# Tuning a minibinder against phosphoglycerate mutase

The target is a phosphoglycerate mutase from the bacterial family Bacillaceae. The site on it combines helical surfaces, short stretches of strand and a loop near the C-terminus, with nonpolar patches set among charged side chains.

Target sequence: MELYFFRHAQGQHVLRPPQSLQMLDPSLTEIGEAQADWLQKTFPVSTDDLFIISPLRRTIQTALIWTNDVHCQKIVHPFIGPRMFPLLSAESAYGCDQILKIETIKKEFPQLEMANIEEIHWQTGINTIPQDTFVDLAKQFITWCKSLNKDRIFIVSHDGTITAYRQYLGEAVTRDHFLGDIGWHRVTT

The starting minibinder, 86 residues long: GREAVLEALRERGRTLPGLHAIFREHGDELIELLREAYGDDADESVAALRDLRDAPTVEEARRRIQADPVHFVVFDQVLSLAYGPH

Backbone model:
């Protein structure tokens, strides 16, 4: 099975830093929308493909624009939400990394499935949880992905989160590596 | 030229050592590309690019990034030039 970790397209939170990083629920920029359209052309997907999406507007918009010509399964899952790498104190968390409430996602994006995950995880997310807790949740997430019996799965997430999963999966990672907007990393499991 | 800078970003821009070298070799062209893509929204990225370019070593660039998170915006805006329709 192949996991394709994609960083979302450009969000409005990066336009006027550092203050813009405290923006709640940033949408994609016009550049971000164009990047997601470009993904549609460069990484075509089919009705058999599965998308697992971080519970934020920018990751959802990336996936929906990318797949707007294909009817494929899309599941929102809190275990691929924003996570700092390296892990820092909760006071270092940005407003742009606060995950959306389930009710907001269901109302605005009714085509998305919500992962069957305990309410506490939808409230807390993974951004500031201790490393031991993250490892347990990452194990659950990867095990769940394997149980879906797919040849490939697309995961639309965040740079720090993707780095944390790469480390969990046994890769040597450093702070020197970045994906950038719509950058991606493939893992065979 | 423009294509040479974009190709360097695709090849080397995903690591700090590669990005630092590109900033030092192609900084002026990158500033022009950032202004073209972002207009005045590039102001902080241009300032951070100049700061990281002026770091004499990758180790000093890393220290500056750790000290001021605004430098992460430089990565996001610069890398979007290589992975999008610019």
């Amino acid at each position: 099975m192949e996991l394709y970790f994609f960083r979302h397209a450009q969000g409005q939170h990066v336009l006027r830093p550092p203050q813009s990083l405290q923006m709640l629920d940033p949408s994609l920029t016009e550049i971000g929308e164009a990047q997601a359209d470009w993904l549609q052309k460069t990484f075509p997907v089919s009705t058999d493909d599965l998308f697992i999406i971080s519970p934020l507007r920018r990751t959802i918009q990336t996936a929906l624009i990318w797949t707007n010509d294909v009817h494929c399964q899309k599941i929102v899952h809190p275990f691929i939400g924003p996570r700092m790498f390296p892990l820092l104190s909760a006071e270092s968390a940005y407003g742009c990394d606060q995950i959306l409430k389930i009710e907001t996602i269901k109302k605005e994006f009714p085509q998305l499935e919500m992962a069957n995950i305990e309410e506490i995880h939808w409230q807390t997310g993974i951004n500031t949880i201790p490393q031991d807790t993250f490892v347990d949740l990452a194990k659950q997430f990867i095990t769940w992905c394997k149980s879906l019996n797919k040849d490939r799965i697309f995961i639309v997430s965040h740079d720090g989160t993707i780095t944390a999963y790469r480390q969990y999966l046994g890769e040597a990672v450093t702070r020197d590596h970045f994906l950038g907007d719509i950058g991606w990393h493939r893992v065979t499991t | 030229g423009r294509e040479a800078v974009l190709e360097a970003l695709r090849e080397r821009g995903r690591t700090l050592p590669g990005l630092h070298a590109i900033f030092r070799e192609h900084g002026d062209e990158l500033i022009e590309l950032l202004r073209e893509a972002y207009g005045d929204d590039a102001d902080e990225s241009v300032a951070a690019l100049r700061d990281l370019r002026d770091a004499p070593t990758v180790e000093e660039a890393r220290r500056r990034i750790q000290a001021d998170p605004v430098h992460f915006v430089v990565f996001d805006q610069v890398l979007s030039l290589a992975y999008g329709p610019h």

At the outset, binder Arg14 and Leu16 form backbone hydrogen bonds with Phe178 and Asp176 in the target's loop, while binder helix 5 lies against target Val14 and Pro17. Every structure and effect described here comes from computational prediction, and none is measured. Each round makes one mutation in the template, meaning the best design so far.

## Round 1: P85L

Problem: Is the P85L variant predicted to bind the target more weakly than the template, or more strongly?

Solution: Much more weakly, most likely. Binder Pro85 sits in the loop at the chain's end, resting on target Ala34 and Gln35. With leucine there, no reliable binding arrangement emerges. Proline restricts the backbone, which may help hold the tail in place in this design. The template keeps Pro85.

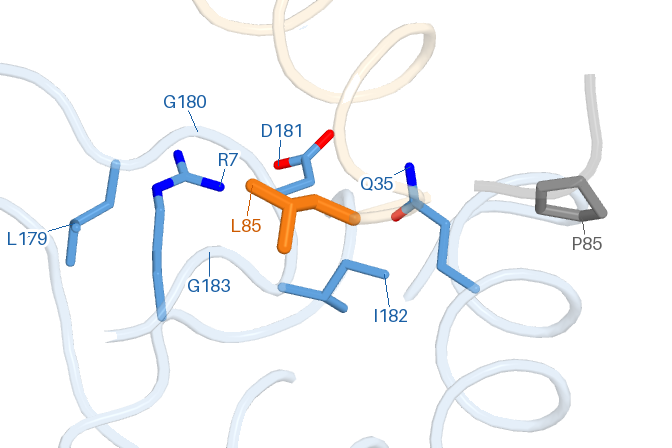
P85L laid onto the earlier design's pose, with the old side chain in gray, the new one in orange and target residues, including Gln35, Asp181 and Ile182, in blue. Here and below, any dashes link polar atoms that lie close in one sampled model; the text counts only contacts that most of the models share.

## Round 2: D76E

Problem: What is the predicted effect of D76E on binding?

Solution: Negative. Asp76, on binder helix 5, forms a salt bridge with target Arg7 and touches target Val14, close to the target's negatively charged Asp181. Glutamate keeps the charge, yet the binder's placement becomes uncertain. Its extra methylene may put the carboxylate in a poorer spot between the two target charges. Aspartate stays.

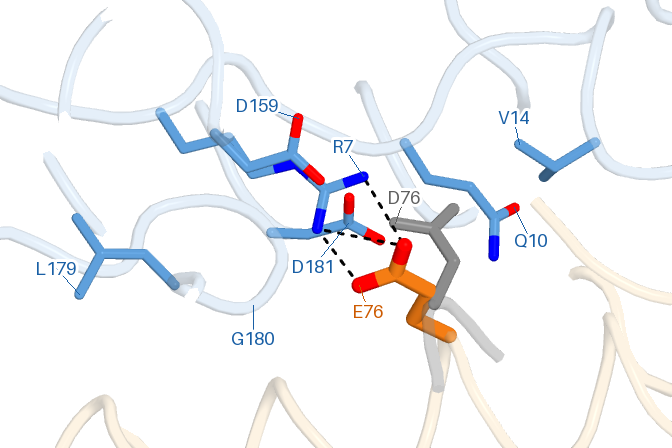
D76E among target residues including Arg7, Val14 and Asp181.

## Round 3: R14E

Problem: What outcome would you predict for R14E on complex formation?

Solution: Complex formation is predicted to be strongly disfavoured. Arg14, in a binder loop, pairs its backbone with that of target Phe178, and the variant finds no convincing pose. Glutamate has the same backbone groups, so the arginine side chain presumably supplies something more, through its reach or its charge. The mutation is dropped.

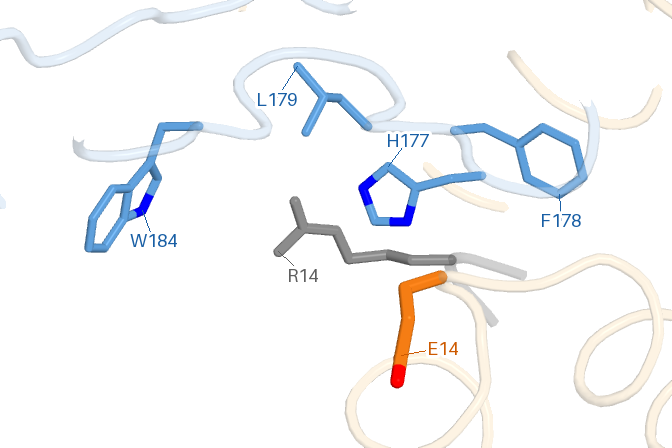
R14E laid onto the earlier design's pose, beside target His177, Phe178 and Leu179.

## Round 4: Y83Q

Problem: How would predicted binding shift if the binder took on Y83Q?

Solution: It would probably strengthen. Tyr83, on binder helix 5, only grazes target Gln35, Trp38, Asp181 and Ile182. Glutamine hydrogen-bonds to the target backbone at Leu179 and Asp181 and fits against Gly180. Its flexible amide, both donor and acceptor, seems better suited to this stretch of backbone than a bulky ring. Binder Val70 also gains contact with target Pro18. Y83Q joins the template.

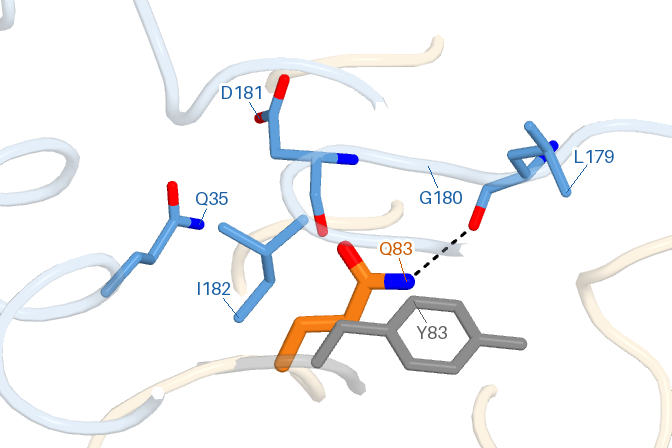
Y83Q with target Gln35 and the stretch from Leu179 to Ile182.

## Round 5: D43Y

Problem: Is the D43Y variant expected to be a weaker or a stronger binder than the template?

Solution: Weaker, most likely. Asp43, on binder helix 3, only brushes target Arg16, and tyrosine makes no lasting contact with the target. Elsewhere, binder Asp76 loses its packing against target Val14. Removing a negative charge near an arginine may cost some attraction, though such thin contacts leave the cause unclear. The template is unchanged.

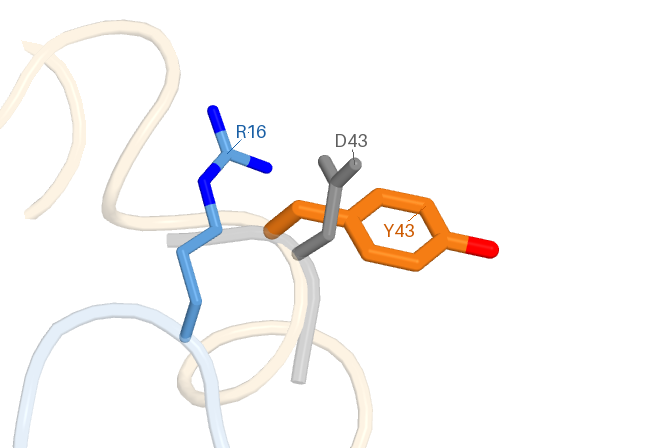
D43Y and target Arg16.

## Round 6: F72V

Problem: What is the expected effect of F72V on binding, in brief?

Solution: Strongly negative. Phe72, on binder helix 5, lies against target Arg175 and Phe178, and the valine variant cannot be placed with confidence. An aromatic ring offers a broad face to both arginine and phenylalanine, and valine is probably too short to fill that space. Phe72 is retained.

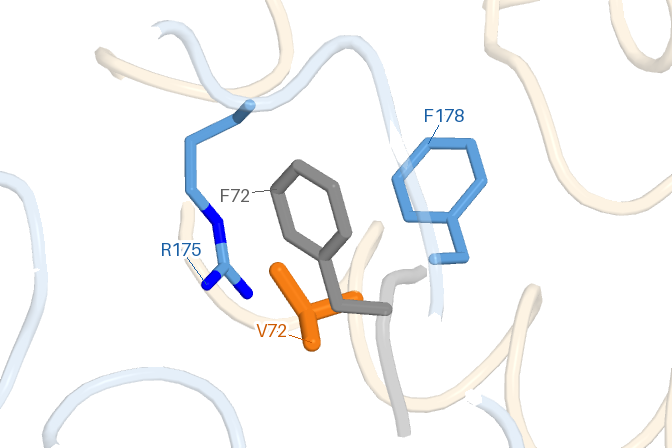
F72V next to target Arg175 and Phe178.

## Round 7: D41E

Problem: Can you predict what D41E does to complex formation?

Solution: It is predicted to leave complex formation essentially unaffected. Asp41, on binder helix 3, touches target Leu15 and Arg16 and forms a salt bridge with the latter. Glutamate keeps the packing but loses the bridge, while binder Arg14 gains a hydrogen bond to the backbone of target Leu179. Either these changes offset each other or the bridge is worth little. The template keeps Asp41.

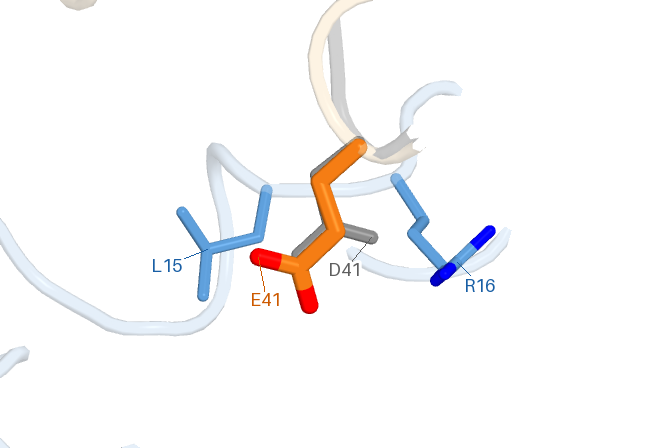
D41E beside target Leu15 and Arg16.

## Round 8: D76N

Problem: If the binder took on D76N, how would predicted binding shift?

Solution: It would likely weaken a great deal. Asparagine is about the size of aspartate but neutral, so it cannot keep the salt bridge to target Arg7, and no dependable pose is found. Together with round 2, this suggests that binder position 76 needs both a negative charge and a short side chain, with loss of the charge costing more. Asp76 stays.

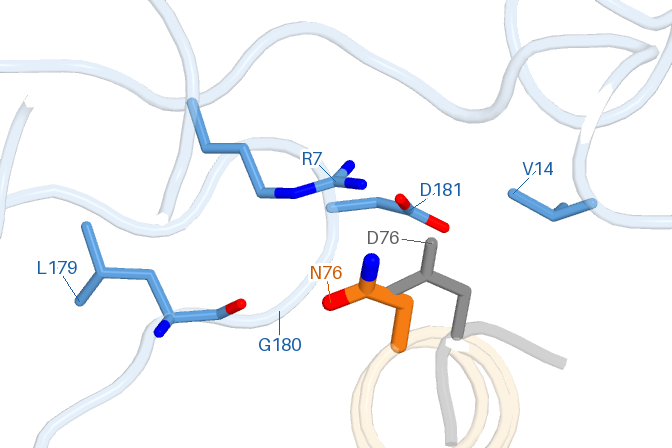
D76N with target residues including Arg7, Val14 and Asp181.

## Round 9: V74W

Problem: Is the V74W variant expected to hold the target less tightly than the template, or more?

Solution: Far less tightly, most likely. Val74, on binder helix 5, sits against target Pro17. With tryptophan, the complex has no well-defined arrangement. A plausible reading is that the large indole cannot fit where a compact valine does, and disturbs the seating of the helix. The mutation is set aside.

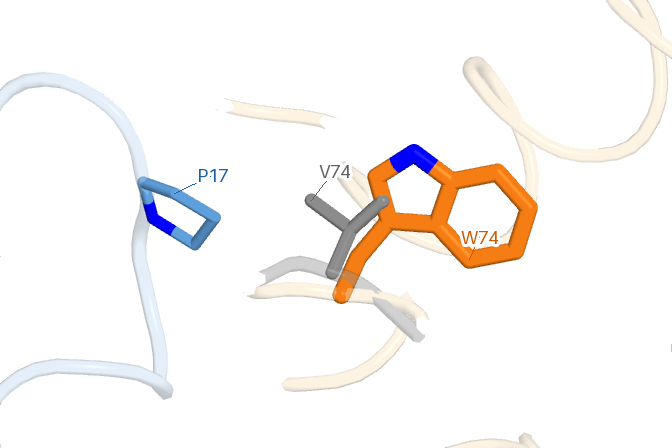
V74W and target Pro17.

## Round 10: F75K

Problem: In a word or two, what is the predicted effect of F75K on binding?

Solution: Strongly positive. Phe75, on binder helix 5, contacts target Phe178, and lysine preserves that contact, presumably through its hydrocarbon stem. Binder Leu79 now also reaches target Phe178, and binder Arg14 gains a hydrogen bond to the backbone of target Leu179. Meanwhile, binder Asp41, Glu44 and Asp76 lose their packing against target Leu15, Pro17 and Val14, respectively.

The slimmer side chain may let the binder settle closer to the target's C-terminal loop, a trade that apparently outweighs those losses. F75K is carried forward alongside Y83Q.

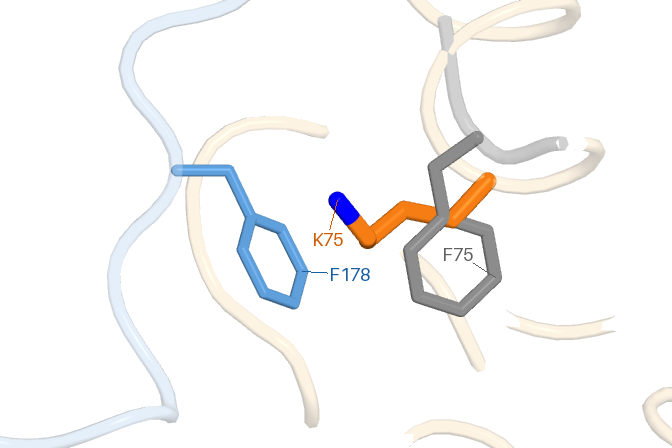
F75K beside target Phe178.

## Round 11: L16I

Problem: What would you predict for complex formation with L16I?

Solution: Complex formation is predicted to be disfavoured. At this position on binder helix 2, both residues make the backbone hydrogen bond to target Asp176 and lie against it and target Phe178. The differences arise elsewhere: binder Leu19 loses contact with target Phe178, binder Lys75 comes near the like-charged target Arg7, and binder Thr15 gains contact with target His177. Isoleucine branches closer to the backbone, which may unsettle the neighbouring packing. Leu16 remains.

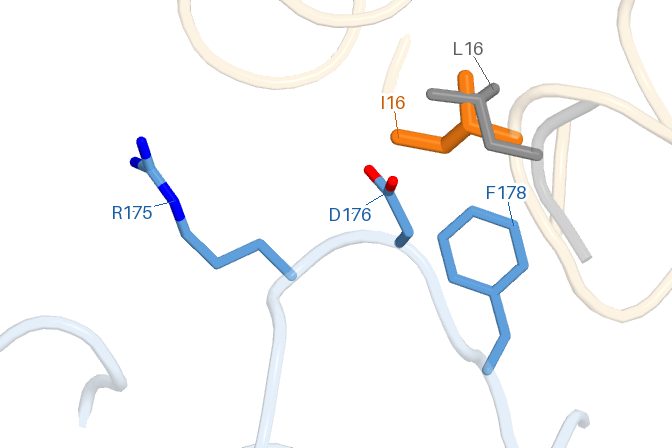
L16I with target Arg175, Asp176 and Phe178.

## Round 12: Q66Y

Problem: How would modelled binding respond if the binder took on Q66Y?

Solution: It would probably not shift. Gln66, on binder helix 4, leans on target Arg175 and hydrogen-bonds to it. Tyrosine keeps the packing and bonds to that arginine's backbone instead, which looks like an even exchange. The template keeps Gln66.

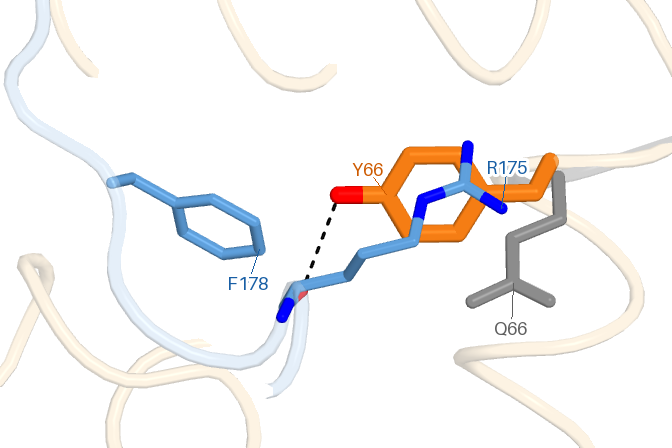
Q66Y near target Arg175 and Phe178.

## Round 13: R14I

Problem: Is the R14I variant predicted to bind more weakly or more strongly than the template?

Solution: Much more weakly, most likely. Besides its backbone pairing with target Phe178, binder Arg14 now rests against target Leu179 and hydrogen-bonds to that residue's backbone. Isoleucine leaves the binder without a reliable pose. Since an acidic and a nonpolar replacement both fare badly, this loop position appears to depend on arginine's length, charge or hydrogen-bond donors. Arg14 stays.

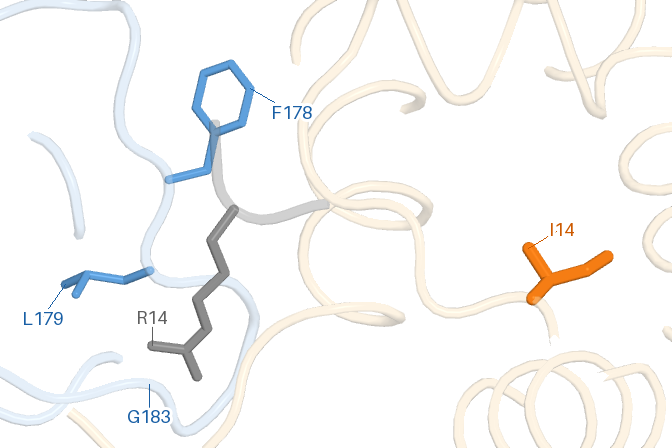
R14I laid onto the earlier design's pose, with target Phe178, Leu179 and Gly183.

## Round 14: P85L

Problem: What is the predicted effect of P85L on binding in the present template?

Solution: Positive. Binder Pro85 touches target Trp38 in this template, whereas leucine settles on target Ala34, a small nonpolar partner. The variant comes out ahead even though binder Lys75 ends up near the positive charge of target Arg7.

The same mutation fares very badly in round 1, and the template has since acquired Y83Q+F75K. Perhaps these secure the binder well enough that proline's stiffness is no longer needed, but no variant shows which of them makes the difference. P85L joins the template.

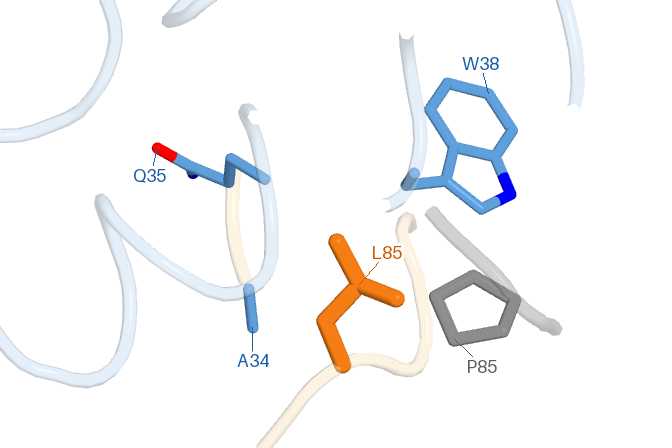
P85L with the old binder laid onto the new pose, beside target Ala34, Gln35 and Trp38.

## Round 15: Q66Y

Problem: With binder Leu85 in place, what outcome would you predict for Q66Y on complex formation?

Solution: It is predicted to leave complex formation about the same. Here binder Gln66 only packs against target Arg175. Tyrosine does likewise and adds a hydrogen bond to that residue's backbone, with no evident benefit. A new bond may do little more than replace one made with water. The mutation is not adopted.

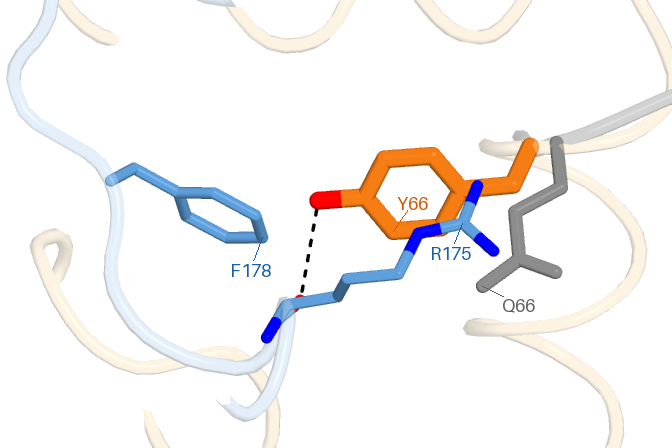
Q66Y shown with target Arg175 and Phe178.

## The best design

The best design carries F75K+Y83Q+P85L. It is predicted to bind far better than the starting design, and its interface is modelled with confidence.

Final sequence: GREAVLEALRERGRTLPGLHAIFREHGDELIELLREAYGDDADESVAALRDLRDAPTVEEARRRIQADPVHFVVKDQVLSLAQGLH

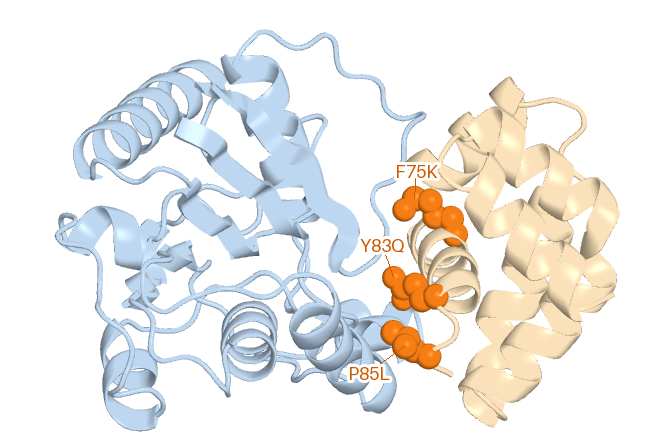
The whole final complex, with the target in pale blue, the binder in pale orange and the side chains that differ from the start as orange spheres.

## What this target wants

The predictions favour a binder that closely follows the target's loop from Arg175 to Asp181. Binder Arg14, Leu16 and Gln83 hydrogen-bond to its backbone, while binder Leu16, Leu19, Lys75 and Leu79 gather around target Phe178. Among the binder residues tried, the preferences are arginine at 14, leucine at 16, a large ring at 72, and flexible side chains with polar tips at 75 and 83.

They also favour a short acid at binder position 76, facing target Arg7, and compact nonpolar residues such as valine where helix 5 meets target Pro17. Binder Tyr38 and Arg62 add a hydrogen bond to target Gln10 and a salt bridge to target Asp176, respectively, though their worth is untested. Leucine at binder position 85 is favoured in the Y83Q+F75K background and disfavoured in the starting one, while positions 41 and 66 tolerate the replacements tried.

The predictions argue against replacing the binder's Arg14, lengthening or neutralising its Asp76, shrinking its Phe72, or placing tryptophan at 74, isoleucine at 16 or tyrosine at 43.